# Editing a minibinder against a lactose-specific EIIA component

The target was the PTS system lactose-specific EIIA component from Erysipelotrichaceae.

Target sequence: MLAFSMIAYSGEAADYYMQALHARNENNNSKIEELLKKGDESLHKAHTQQMDLIVKEANADDVPYSLVMVHAQDHLMNAIIIKNLVVELLHVYEYVDKTNHHD

Starting minibinder: SVSYRGFSDVQLMEILIEEAERLLRLAKRKGLSSEIINRAESLLDQTEEQKAFNAAKEAAANQ

Predicted structure:
Amino acid sequence: MLAFSMIAYSGEAADYYMQALHARNENNNSKIEELLKKGDESLHKAHTQQMDLIVKEANADDVPYSLVMVHAQDHLMNAIIIKNLVVELLHVYEYVDKTNHHD
Amino acid sequence: SVSYRGFSDVQLMEILIEEAERLLRLAKRKGLSSEIINRAESLLDQTEEQKAFNAAKEAAANQ
């Protein structure tokens, strides 16, 4: 249950970050900021589920590793990676826009 | 109204690669500084490396 919630929040975060990048094509900065913030909120929820899952797995006898936990952690790491790539893309786009206005 | 639910991690990297390539082409066409072009190239390389890592991880999980 916690691993599936972690996967769901991670996917939701990634979806918000990708939507923020798409909103760049609409030149709607307030929408971009809103979507990035929603992504961060979903990512925080996923991270909270990860902490709860780690505590529960630590109490399990002779189960040193859960395949479901590994799967859930992969989704969280991917969401973090997507966040970082989207933020960098948006940063470069913003710099390109400023250069056009200054030139 | 736009949702990326249902896209795999590899597919999402493909979208980011396309966007980074578009950005790089735009920066070169506008004759922007080597700093901006180098940042866009680095971002493209990073995204391509991440796609390859995700694809390799997925292949290993399917063995």
């Amino acid at each position: 249950m916690l691993a599936f919630s972690m996967i769901a929040y991670s996917g939701e975060a990634a979806d918000y970050y990708m939507q923020a990048l798409h909103a760049r094509n609409e030149n709607n900065n307030s929408k971009i900021e809103e979507l990035l913030k929603k992504g961060d909120e979903s990512l925080h929820k996923a991270h909270t589920q990860q902490m709860d899952l780690i505590v529960k797995e630590a109490n399990a006898d002779d189960v040193p590793y859960s395949l479901v936990m590994v799967h859930a952690q992969d989704h969280l790491m991917n969401a973090i990676i997507i966040k970082n790539l989207v933020v960098e893309l948006l940063h470069v786009y913003e710099y390109v826009d400023k250069t056009n206005h200054h030139d | 109204s736009v949702s990326y639910r249902g896209f795999s991690d590899v597919q999402l990297m493909e979208i980011l690669i396309e966007e980074a390539e578009r950005l790089l082409r735009l920066a070169k066409r506008k004759g922007l500084s080597s700093e901006i072009i180098n940042r866009a190239e680095s971002l493209l390389d990073q995204t391509e490396e991440q796609k390859a890592f995700n694809a390799a991880k997925e292949a290993a999980a399917n063995q």

Every structure and every verdict on binding here was computed rather than measured.

## L16→Q

We began in the binder's first helix, where L16 rested against target M18 and L85. Introduced into this binder, L16→Q was a large setback for predicted binding.

The variant could not be placed reliably on the target, so its contacts were unknown. Glutamine is close to leucine in size, but its amide needs hydrogen-bond partners, which this greasy patch probably could not supply. The starting design stayed in place.

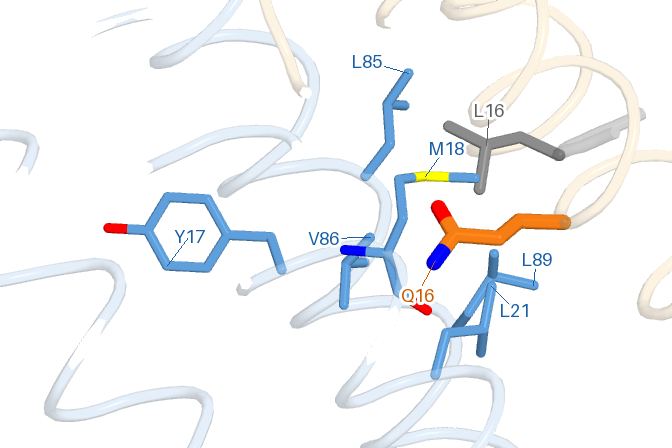
L16→Q laid onto the earlier design's pose, with the old side chain gray, the new one orange, and target Y17, M18, L21, L85, V86 and L89 blue. Each close-up shows one of several predicted models, with close polar atoms joined by dashes; the text goes by what most predictions agree on, which may be fewer bonds.

## E19→I

A turn along the same helix, binder E19 touched target L21 and hydrogen-bonded to target Y93. We looked at E19→I, and the predicted call was sharply reduced binding.

No trustworthy pose emerged. Isoleucine's side chain cannot hydrogen-bond, and it branches right beside the backbone, so lost polarity or an awkward fit may have been responsible. The edit was dropped.

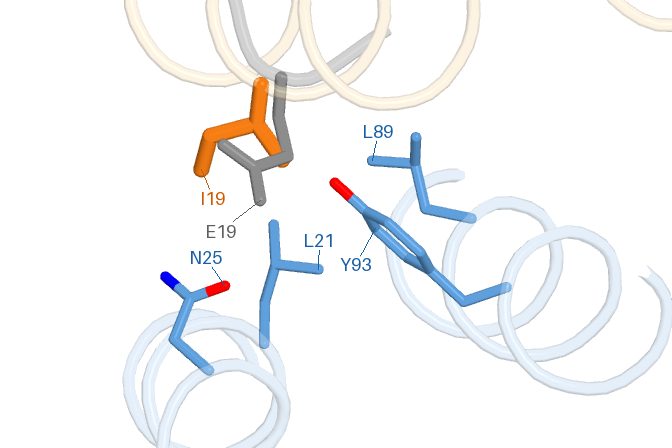
E19→I laid onto the earlier design's pose, with target L21, N25, L89 and Y93.

## L12→N

Binder L12, also in the first helix, lay against target M18 and I82. The L12→N variant showed reduced predicted binding to the target and was set aside.

Asparagine still reached the same target residues, although binder Q46 lost its contact with target L85. A short polar amide was presumably a poorer partner for methionine and isoleucine, even while touching them.

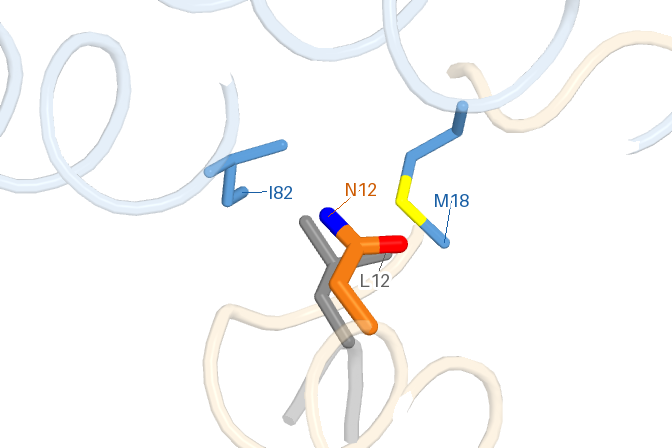
L12→N beside target M18 and I82.

## V2→L

In the binder's opening loop, V2 leaned on target H22 and made a backbone hydrogen bond to target Q19. Introduced here, V2→L was a neutral change for predicted binding.

Leucine kept the contact with target H22, but the hydrogen bond disappeared and binder Y4 no longer touched that histidine. The larger side chain may have made up for those losses. Valine stayed.

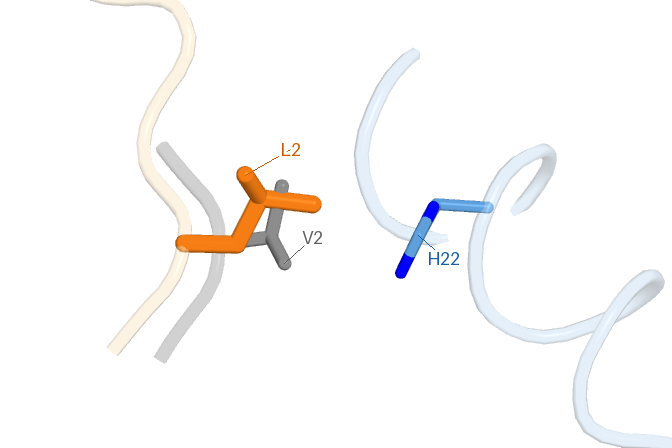
V2→L next to target H22.

## E41→K

Binder E41 sat in the second helix and had no consistent contact with the target. We looked at the charge reversal E41→K, and the predicted call was enhanced binding. This variant became the best design so far.

Lysine had no consistent target partner either. Elsewhere, binder K30 met target V96 and binder L43 met target L85, while packing was lost between binder D9 and target N78 and between binder Q46 and target L85. These shifts did not clearly explain the gain; an indirect effect on overall charge or helix stability was possible.

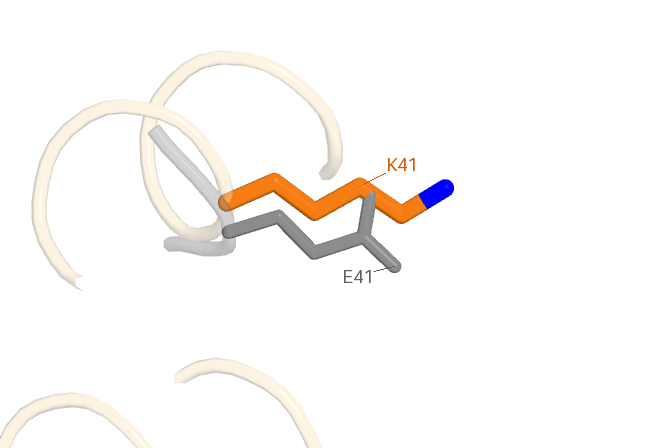
E41→K, with no target residue close enough to be drawn.

## K30→Q

With E41→K carried forward, binder K30 lay against target V96 at the far end of the first helix. The K30→Q variant showed weaker predicted binding than the best design so far.

Glutamine hydrogen-bonded to target N100, and binder T47 reached target L85, but binder R39 came away from target V92. The new hydrogen bond apparently did not repay the loss of lysine's charge or long hydrocarbon stem, so lysine remained.

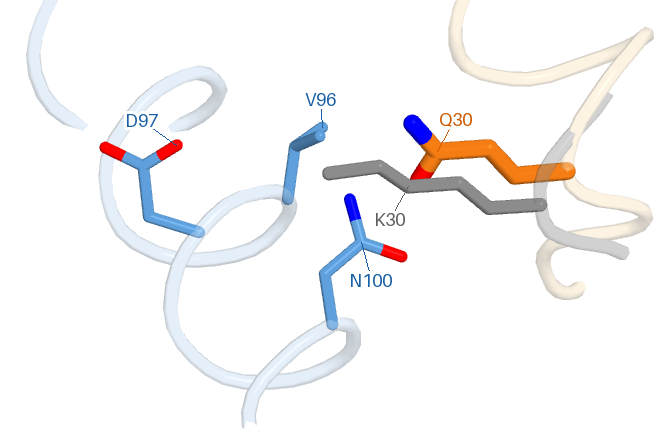
K30→Q with target V96, D97 and N100.

## Y4→L

Back in the opening loop, binder Y4 spread across target M18, Q19 and H22, with a backbone hydrogen bond to target D15. Introduced into the best design so far, Y4→L was a major setback for modelled binding.

Leucine held on to target M18 alone. Being hydrophobic did not seem sufficient here: spanning this stretch of target helix probably took tyrosine's broad, flat ring. The edit went no further.

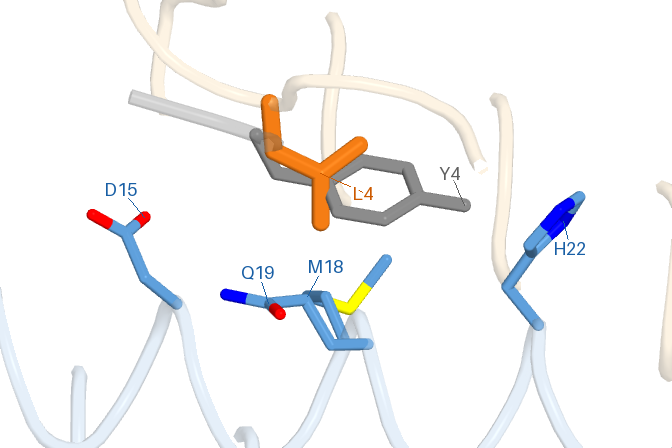
Y4→L with target D15, M18, Q19 and H22.

## R5→M

Next door, binder R5 formed salt bridges with target E12 and D15, and also lay against the latter. We looked at R5→M, and the prediction was that it did essentially nothing to binding.

Methionine gave up the salt bridges but touched target G11 and D15. Binder D9 regained its packing with target N78, and binder L43 left target L85. Water competes well for exposed charges, which may be why these bridges seemed dispensable. Arginine was retained.

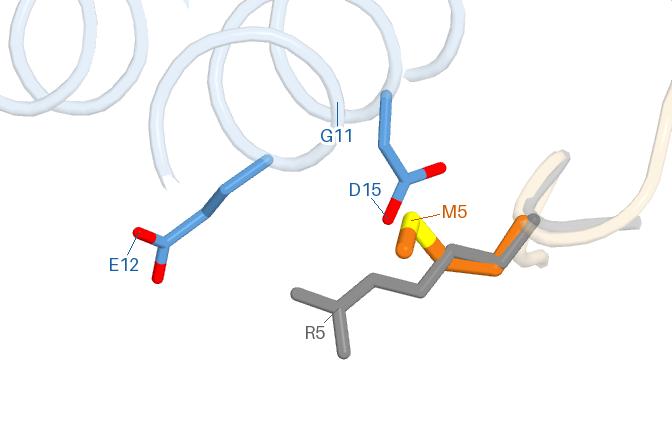
R5→M near target G11, E12 and D15.

## K57→D

Late in the second helix, binder K57 formed a salt bridge with target D74. The K57→D variant showed reduced computed binding and was not kept.

Aspartate put a negative charge close to that same acidic residue, likely turning attraction into repulsion. Binder D9 gained packing with target N78, but binder K30 and L43 lost target V96 and L85, respectively.

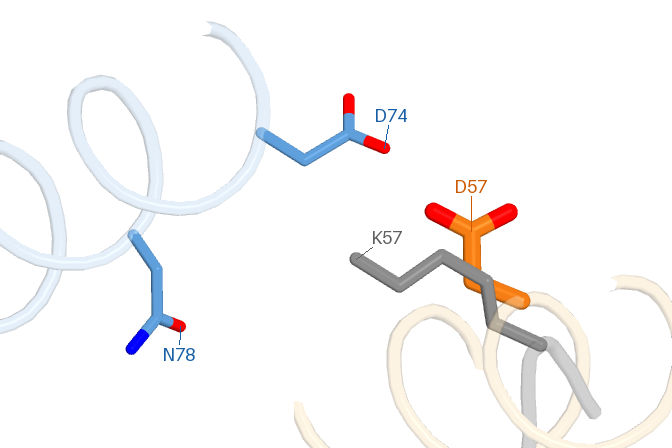
K57→D with target D74 and N78.

## Q46→N

Binder Q46, midway along the second helix, only grazed target L85. Introduced into this binder, Q46→N left predicted binding about where it was.

Asparagine, a carbon shorter, had no lasting contact with the target, suggesting that glutamine had contributed little. The bridge from binder K57 to target D74 also vanished, a hint that losing that pair cost less than placing like charges there. Glutamine stayed.

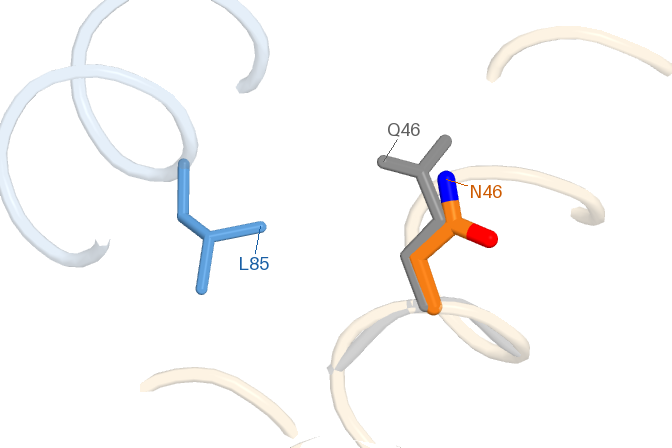
Q46→N beside target L85.

## L16→Q in the E41→K background

Binder L16 still rested on target M18 and L85 in the best design so far. We looked at L16→Q in this setting, and the predicted call was greatly reduced binding.

As before, there was no dependable pose to inspect. Seeing the same result in both backgrounds strengthened the inference that this position needed a nonpolar side chain. Leucine was kept.

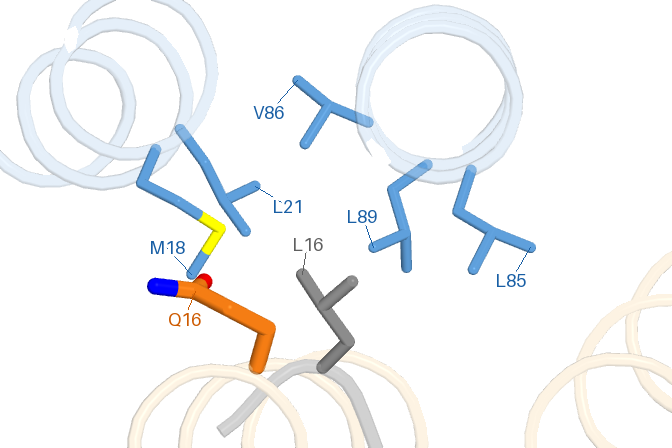
L16→Q laid onto the earlier design's pose, with target M18, L21, L85, V86 and L89.

## L12→R

At this stage, binder L12 in the first helix touched target M18. The L12→R variant showed much weaker predicted binding and was discarded.

Arginine contacted target M18 and I82, and binder D9 settled against target N78. The added contacts probably came at a high price, because a bulky charged group has to shed water to sit among nonpolar side chains.

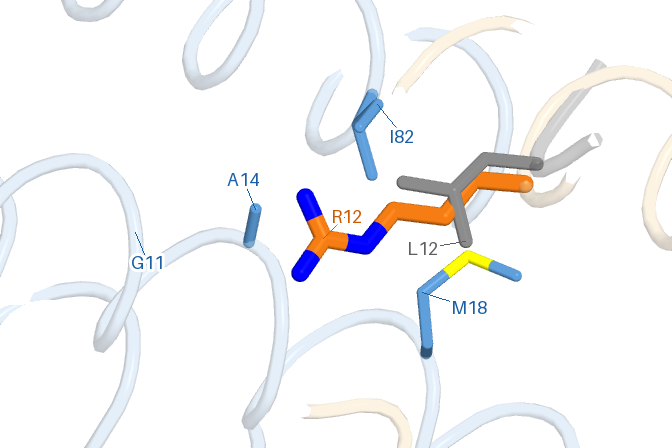
L12→R among target G11, A14, M18 and I82.

## Y4→H

We returned to binder Y4, which covered target M18, Q19 and H22 and had a backbone hydrogen bond to target D15. Introduced into the loop, Y4→H was a severe setback for predicted binding.

Histidine preserved the hydrogen bond and the contact with target M18, but missed target Q19 and H22. Binder K57 also lost its bridge to target D74. A smaller, more polar ring apparently could not cover the same surface, and tyrosine stayed.

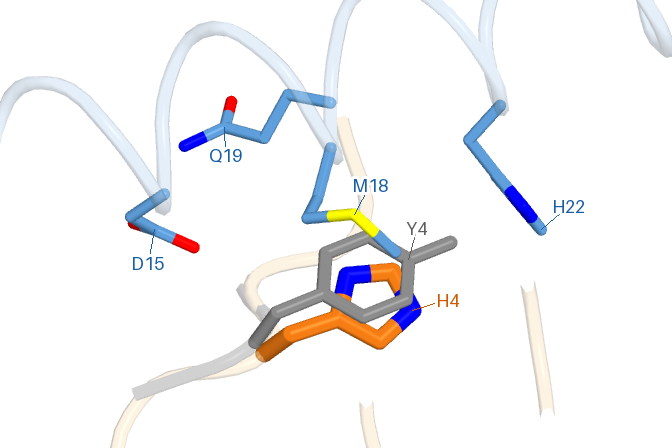
Y4→H with target D15, M18, Q19 and H22.

## Y4→N

Y4→N put a small amide in place of that same binder tyrosine, the partner of target D15, M18, Q19 and H22. When we looked at it, the predicted call was a steep drop in binding.

Asparagine made no stable target contact. Binder V2 also let go of target H22, and binder R5 and K57 lost their bridges to target D15 and D74, respectively. Tyrosine may therefore have anchored the whole loop. This edit was dropped too.

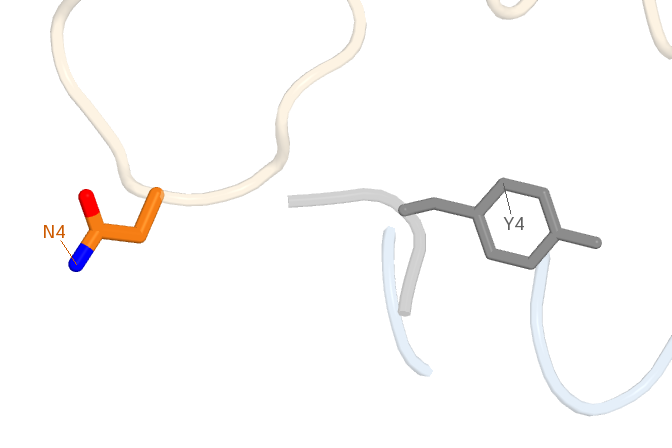
Y4→N with the old binder laid onto the new pose and no target residue close enough to be drawn.

## A27→S

Binder A27, toward the end of the first helix, had no regular partner on the target. The A27→S variant showed essentially unchanged predicted binding.

Serine just brushed target V96. There seemed to be room for a hydroxyl but little for it to do, so the best design so far kept its alanine.

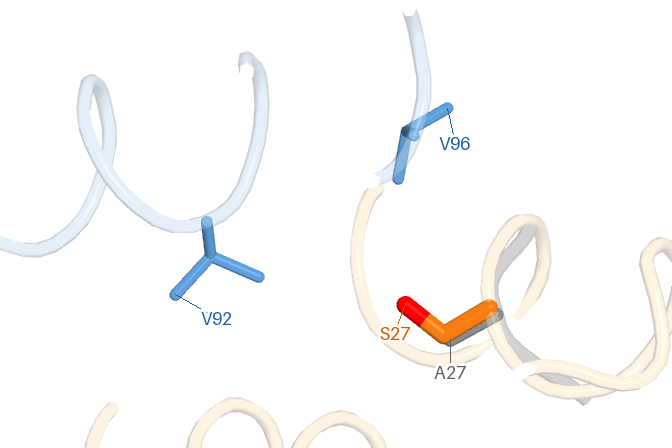
A27→S near target V92 and V96.

## E19→S

Binder E19 now lay against target L21 and L89 while hydrogen-bonding to target Y93. Introduced into this binder, E19→S was an improvement for predicted binding, and it joined E41→K in the best design so far.

Serine hydrogen-bonded to target N25. Earlier in the first helix, binder D9 gained a hydrogen bond to target H75, and binder D9 and M13 both settled against target N78. In exchange, binder R5 lost its bridge to target D15, binder L12 left target M18, and binder M13 left target L85.

Isoleucine had also removed the charge, in the starting design, and had fared far worse, so charge removal alone was an unlikely explanation. More plausibly, a small polar residue let the helix seat differently while still offering a hydrogen bond.

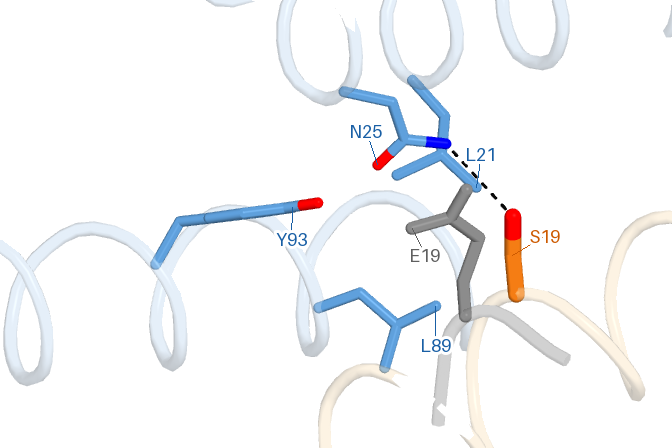
E19→S with target L21, N25, L89 and Y93.

## L16→K

In the E41→K + E19→S design, binder L16 nestled among target M18, I82, L85 and V86. We looked at L16→K, and the predicted call was far weaker binding.

The binder adopted a different pose, with the lysine against target H91. The hydrophobic cluster presumably could not accommodate a buried charge, in keeping with the glutamine results. Leucine remained.

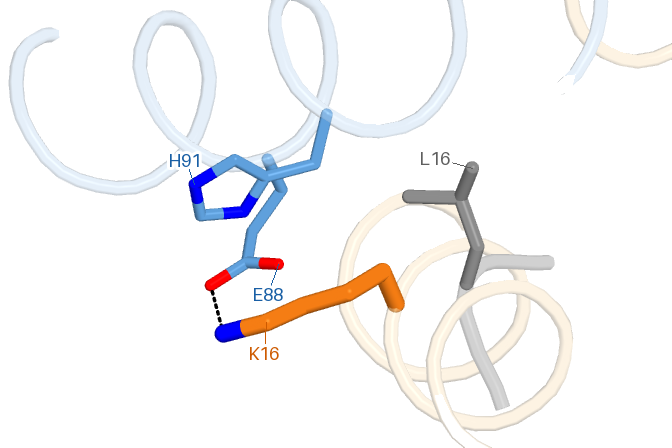
L16→K with the old binder laid onto the new pose, showing target E88 and H91.

## L12→V

A helical turn earlier, binder L12 now rested on target I82. The L12→V variant showed greatly reduced predicted binding and was not carried forward.

Valine touched target M18 and I82, but the opening loop's contacts changed. Binder V2 and Y4 both lost target H22, and the tyrosine traded its backbone hydrogen bond to target D15 for simple packing. Taken with asparagine and arginine, this suggested that leucine's length and shape mattered alongside its hydrophobicity. Valine is also less comfortable in a helix.

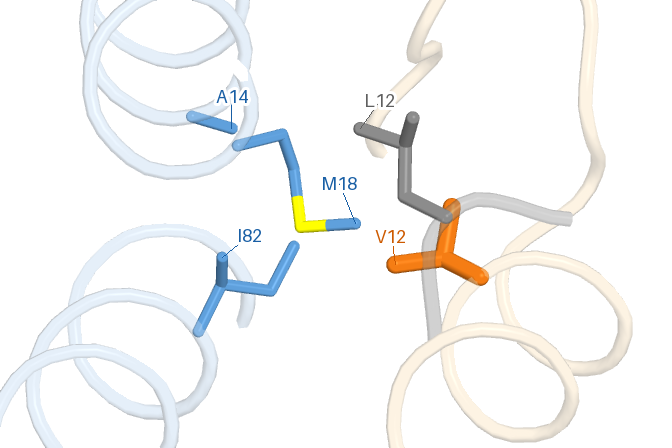
L12→V beside target A14, M18 and I82.

## L32→I

In the loop between the binder's helices, L32 contacted target Y95 and V96. Introduced there, L32→I was a neutral change for predicted binding.

Isoleucine kept the same partners. Binder R5 recovered its bridge to target D15 and binder L24 reached target V92, without evident benefit. This loop position seemed to accept either branching pattern, and leucine stayed.

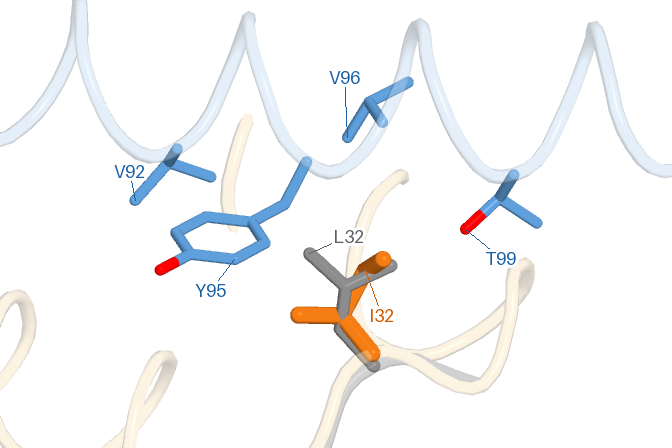
L32→I with target V92, Y95, V96 and T99.

## E41→K + E19→S

The best design overall carried E41→K + E19→S. Its predicted binding was far better than that of the starting design, and its interface was modelled with confidence.

Final sequence: SVSYRGFSDVQLMEILIESAERLLRLAKRKGLSSEIINRAKSLLDQTEEQKAFNAAKEAAANQ

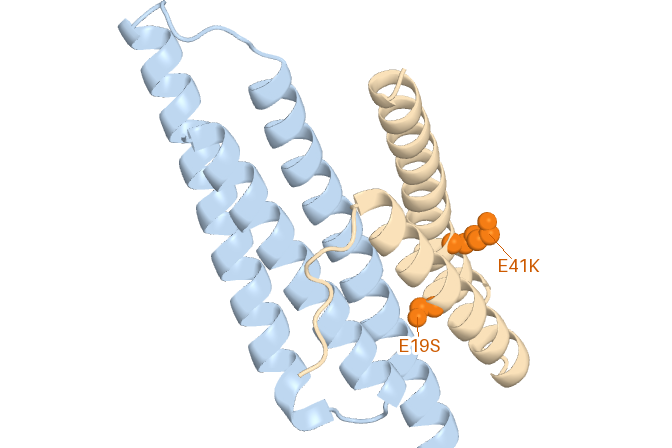
The whole final complex, with the target pale blue, the binder pale orange, and the side chains changed by E41→K + E19→S as orange spheres.

## What this target wanted from a binder

The predictions favored a hydrophobic binder face laid along the target's helices. At its center were binder L16, against target M18, I82, L85 and V86, and binder L12, against target I82. Polar or charged replacements were disfavored at both positions, as was valine at binder position 12. Binder M13, I15, A20, L23, L26, I36 and L43 extended the nonpolar contact, although no edit tested them.

In the opening loop, the predictions favored tyrosine at binder position 4, spanning target M18, Q19 and H22 with a backbone hydrogen bond to target D15. Leucine, histidine and asparagine all fell far short. At binder position 19 the preference was for small, polar serine, within reach of target N25, and strongly against isoleucine.

Charge mattered selectively. Lysine was favored over aspartate at binder position 57, opposite target D74, and over glutamine at binder position 30. It was also favored over glutamate at binder position 41, for reasons the contacts left open. Binder positions 2, 5, 27, 32 and 46 tolerated the edits tried without gaining from them.

Above all, the predictions favored keeping the binder's central leucines and loop tyrosine, and avoiding both polar groups in the hydrophobic patch and a negative charge beside target D74.